Editing a nanobody against an AcrR-family DNA-binding transcriptional regulator

Target, the AcrR-family regulator: MTASARDRLIAGAIELLRTKGVAGTSVADLVAASGTARRSIYLNFPDGREELLEASSRAAGAVMSAQLRSALDVDDSAEALTEFVRVWADALEGSDYRAGCPIVAVALGGDQVPAGPSIAAEVFADWTGAIADRLVRGGVDEDTAASLATMIVASIEGATVMSIAQRSTEPLDRVTWHLRELVALHG

Starting nanobody, numbered sequentially along its chain: EVQLLESGGGLVQPGGSLRLSCAASGFSISGATMSWVRQAPGKGPEWVSAISGFFDITDYADSVKGRFTISRDNSKNTLYLQMNSLRAEDTAVYYCAKGLLMYSDDFDYRGQGTLVTVSS

All structures and binding outcomes here are computed predictions that await testing at the bench.

1. Q: Binder I57, in CDR2, only grazes target D7 and A11. Does I57F reduce the binder's predicted affinity?

A: No, predicted affinity rises greatly, and this variant becomes the parent sequence, the base for further edits. F57 rests against target A11 and I14, so the larger ring probably covers a nonpolar helix surface that isoleucine hardly reaches.

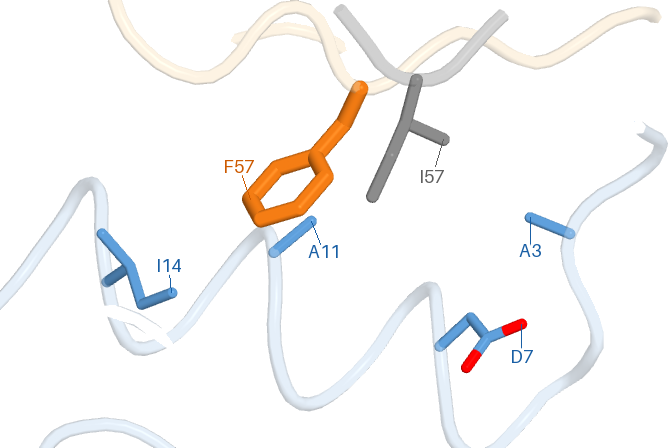
I57F, with the old side chain gray, the new one orange, and target A3, D7, A11 and I14 blue. Here and below, any dashes link polar atoms that lie close in one sampled model; some don't hold up in repeat predictions, and the text doesn't count them.

2. Q: Binder A32, in CDR1, touches target G94. In CDR2, S52 skims target E15, while F55 nestles among target I14, R18, A60, V63 and M64. Rate A32Q with S52N and F55L: helps, hurts, or neutral?

A: Hurts predicted binding badly. Q32 hydrogen-bonds to the backbone of target D90, but binder S28 and S30 lose their bonds to that residue. L55 shifts to target I10, A11 and I14. Either rearrangement could contribute.

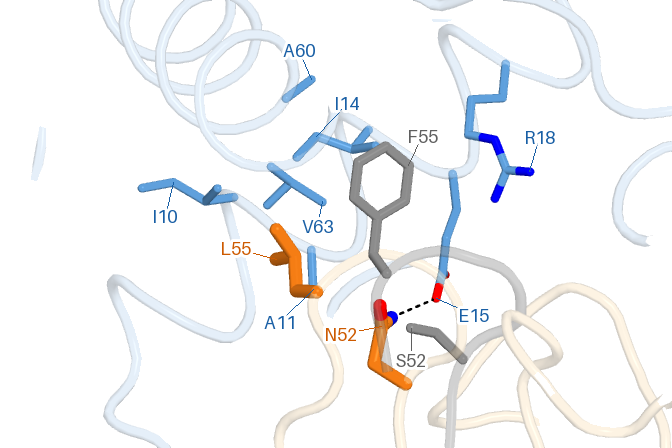
F55L and S52N near target I10, A11, I14, E15 and R18.

3. Q: Binder F55 spans the target helices carrying I14 and V63. Does F55L alone undermine what the parent sequence does well?

A: Yes, predicted binding weakens. L55 meets target A11, I14 and V63 but gives up R18, A60 and M64, and binder D108 loses its salt bridge to target R98. In this setting, the smaller side chain may seat the binder differently.

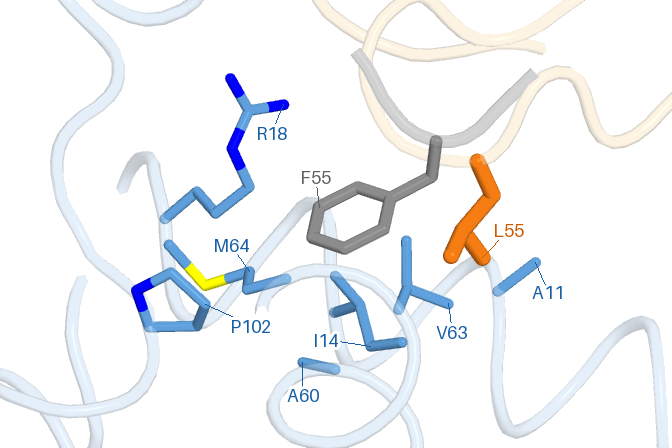
F55L among target A11, I14, R18, A60, V63 and M64.

4. Q: Binder F57 lies against target A11 and I14, while binder T33 (CDR1) and F107 (CDR3) make no lasting contact. Is the variant with T33D, F57I and F107Y a stronger or weaker binder than the parent sequence?

A: Much weaker by prediction, with no reliable placement on the target. Losing the ring at 57 is a likely contributor, though this trial cannot separate the edits.

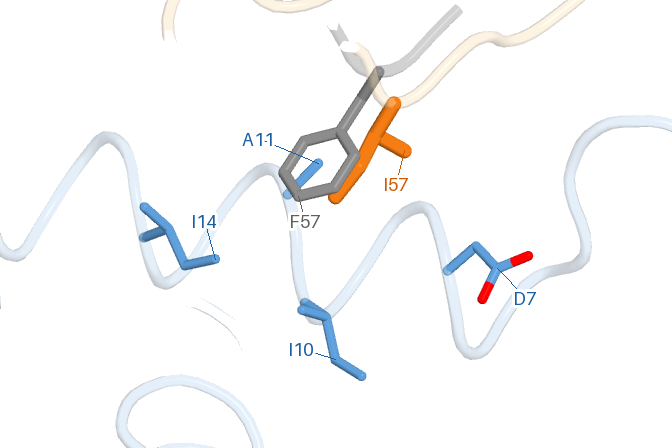
F57I beside target D7, I10, A11 and I14.

5. Q: Binder F54, in CDR2, contacts target R18, M64, Q67, V87 and A91, and its neighbour F55 shares R18 and M64. Binder M102, in CDR3, makes a backbone hydrogen bond to target E15. Please excuse the basic question, but what do F54Q, F55K and M102D do to affinity?

A: They sharply reduce predicted affinity and leave the binding geometry uncertain. Polar side chains probably suit this largely nonpolar patch poorly, and aspartate may repel target E15.

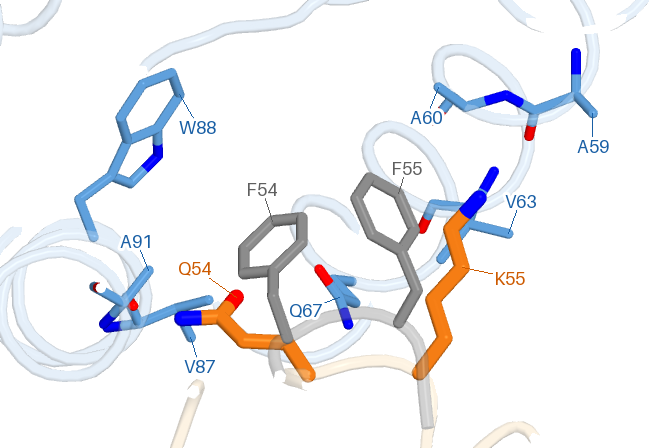
F54Q and F55K overlaid on the parent sequence's pose, near target A60, V63, Q67, V87 and A91.

6. Q: Binder F55 and F57 both lean on target I14, while binder F107 has no regular partner. Does combining F55L, F57I and F107Y reduce affinity?

A: Yes, computed affinity falls steeply, and no dependable arrangement emerges. Removing both CDR2 rings plausibly strips away too much nonpolar contact.

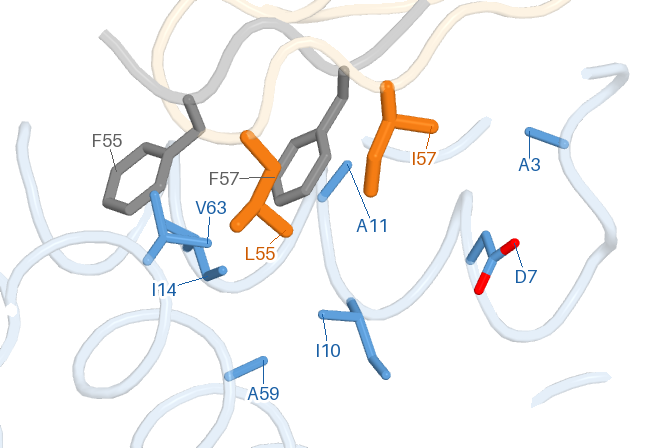
F55L and F57I near target D7, I10, A11, I14 and V63.

7. Q: Binder A32 sits against G94 at the end of a target helix. Rate A32Q alone: helps, hurts, or neutral?

A: Hurts modelled binding severely. Glutamine may be too bulky for the way this parent sequence sits, but the variant's placement is too uncertain for contacts to explain the loss.

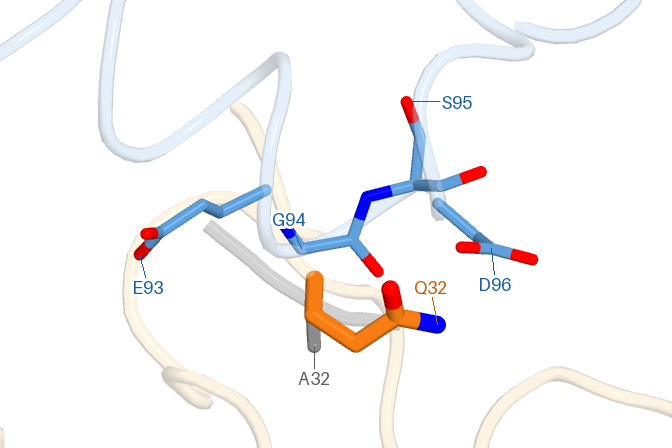
A32Q overlaid on the parent sequence's pose, beside target E93, G94, S95 and D96.

8. Q: Binder T33 has no stable contact, S52 brushes target E15, and F55 reaches target I14, R18, A60, V63 and M64. Do T33N, S52N and F55L undermine what the parent sequence does well?

A: No, they improve predicted binding, and all three enter the parent sequence. Both asparagines graze target E15, L55 rests on target A11 and I14, and binder S28 and K98 gain packing against target D90 and G94 respectively. Since F55L alone hurts, the asparagines apparently compensate, though their faint contacts do not show how.

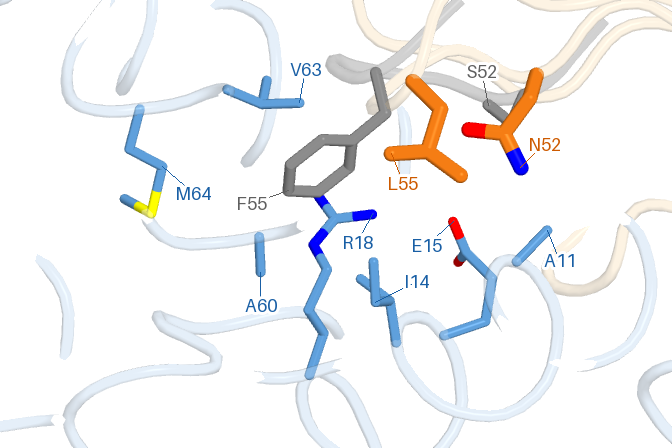
F55L and S52N near target A11, I14, E15, R18 and V63.

9. Q: Binder A32 touches target G94, and L101, in CDR3, touches target A33. Is the variant with A32Q and L101R a stronger or weaker binder than the parent sequence?

A: Neither: it is predicted to be about on par, and is not kept. Q32 still meets target G94, and R101 hydrogen-bonds to target T19 but nears the like charge of K20. Binder S30 loses its bond to target D90. Gains and losses may cancel, or this parent sequence may tolerate glutamine better.

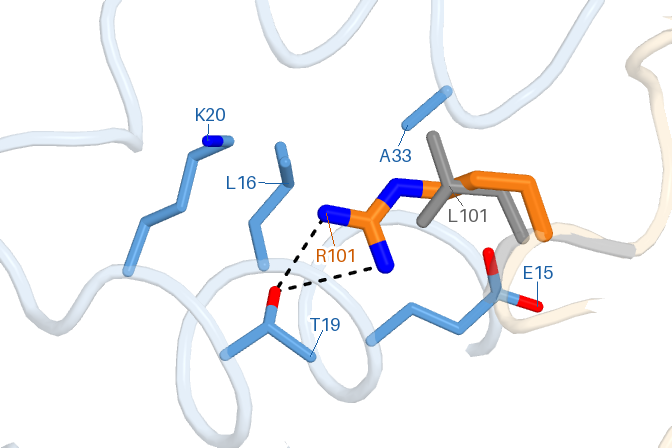
L101R among target E15, T19, K20 and A33.

10. Q: Binder L55 covers target A11 and I14. In CDR3, K98 hydrogen-bonds to the backbone of target G94, and L100 lies against target T19 and R98. Forgive the simple question, but what do L55T, K98L and L100H do to affinity?

A: They greatly reduce expected affinity, leaving no trustworthy docking geometry. Leucine cannot supply lysine's side-chain hydrogen bond, and the other edits make nonpolar contacts more polar, so any of them could contribute.

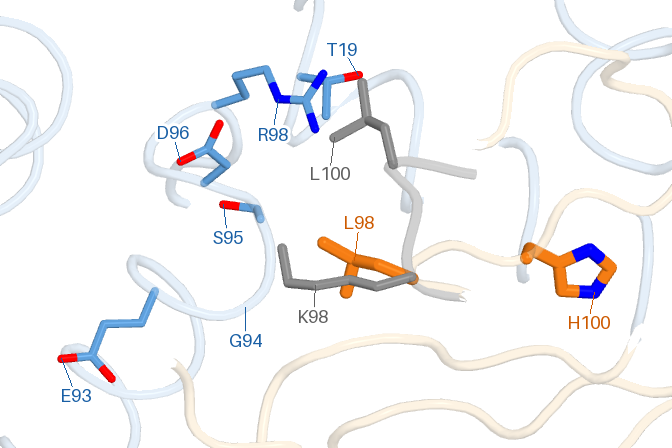
K98L and L100H overlaid on the parent sequence's pose, near target T19, G94, S95 and R98.

11. Q: Binder F54 now contacts target I14, R18, A60, V63 and M64, while L55 meets target A11 and I14. Does F54Y with L55V reduce affinity?

A: Yes, predicted affinity decreases. Y54 trades target A60 and V63 for P102, and V55 makes only glancing contacts. Valine may be too short, and tyrosine's hydroxyl may fit the nonpolar surroundings poorly.

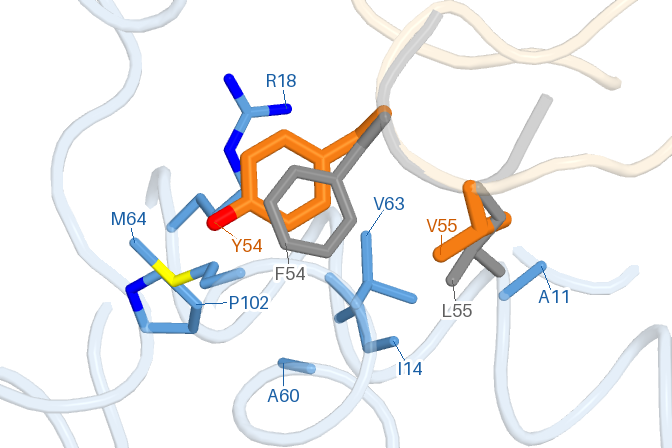
F54Y and L55V among target A11, I14, R18, V63, M64 and P102.

12. Q: Binder L55 rests on target A11 and I14, and binder L101 on target A33. Rate L55F with L101I: helps, hurts, or neutral?

A: Hurts predicted binding considerably. F55 adds target I10 and V63, but I101 holds no lasting contact and binder F57 leaves target D7. Isoleucine's different branching may cost the A33 contact, or the restored ring may displace its neighbours.

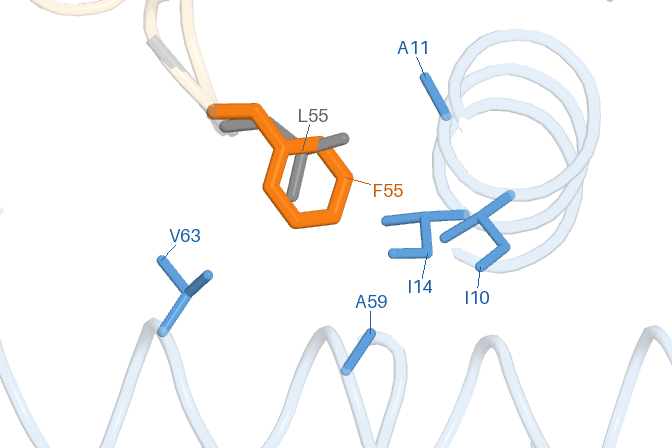
L55F beside target I10, A11, I14, A59 and V63.

13. Q: Binder N33 just reaches target E15, and G99, in CDR3, has no consistent contact. Do N33I and G99S undermine what the parent sequence does well?

A: No, predicted binding improves, and both join the parent sequence. I33 presses against target E15, probably along its carbon stem, while S99 still has no stable partner. Binder F54 leaves target I14, A60 and V63 for A91 and a backbone hydrogen bond to Q67, and L55 gains target V63. Better packing is plausible, but serine could also help by shaping CDR3.

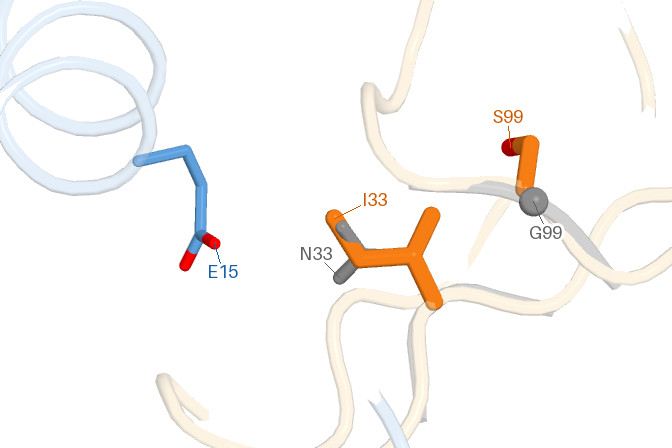
N33I and G99S with target E15.

14. Q: Binder S28, in CDR1, touches and hydrogen-bonds to target D90. Is the S28H variant a stronger or weaker binder than the parent sequence?

A: Neither: computed binding is about level, so serine stays. H28 keeps target D90 and adds a hydrogen bond to E93, which perhaps only replaces bonds to water.

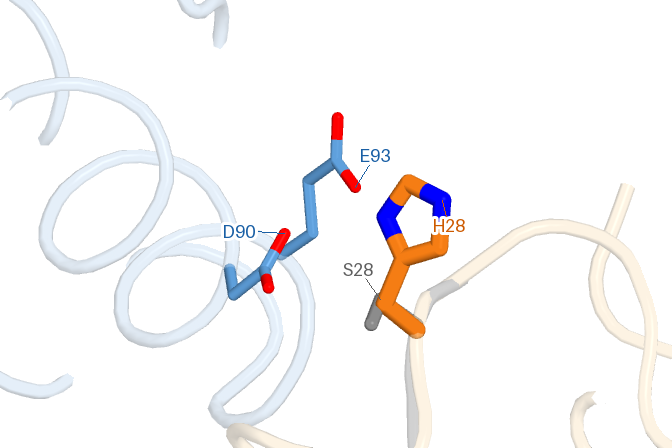
S28H beside target D90 and E93.

15. Q: Binder F57 now lies across target A3, D7, R8 and A11. Pardon the basic question, but what does F57I do to affinity?

A: It reduces predicted affinity, so phenylalanine stays. I57 merely brushes target A11, and binder F54 loses target A91. As in trial 1, the ring's breadth appears to matter.

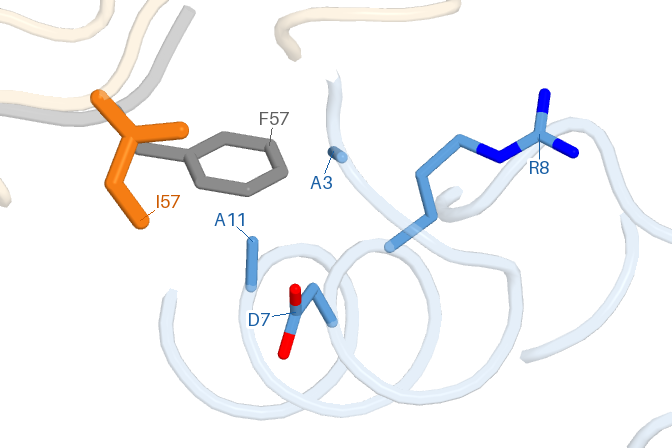
F57I beside target A3, D7, R8 and A11.

The best design overall comes from trial 13. It carries T33I, S52N, F55L, I57F and G99S, has a confidently modelled interface, and is predicted to bind far better than the start.

Final sequence: EVQLLESGGGLVQPGGSLRLSCAASGFSISGAIMSWVRQAPGKGPEWVSAINGFLDFTDYADSVKGRFTISRDNSKNTLYLQMNSLRAEDTAVYYCAKSLLMYSDDFDYRGQGTLVTVSS

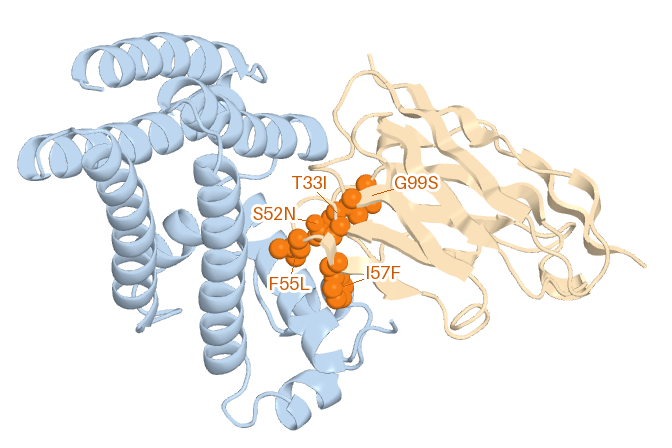
The final complex, with the target pale blue, the binder pale orange, and side chains that differ from the start as orange spheres.

The predictions favor a nonpolar CDR2 face against the target's helices. The clearest preference is phenylalanine at binder 57, over target A11, alongside F54 against target R18, M64 and A91. Binder 55 suits a sizeable nonpolar residue, with leucine or phenylalanine preferred according to the surrounding sequence. Target E15 takes packing from binder I33 and a hydrogen bond from N52, although neither edit is tested alone.

Around this core, the favored design keeps hydrogen-bond donors at binder 28 and 30 for target D90, K98 for target G94, and leucines at 100 and 101 for target T19 and A33. Binder D59 and D108, never edited, form salt bridges with target R8 and R98. The predictions argue against isoleucine at binder 57 and make glutamine at 32 risky. From combined edits only, they also disfavor polar residues at 54, and short, polar or charged ones at 55.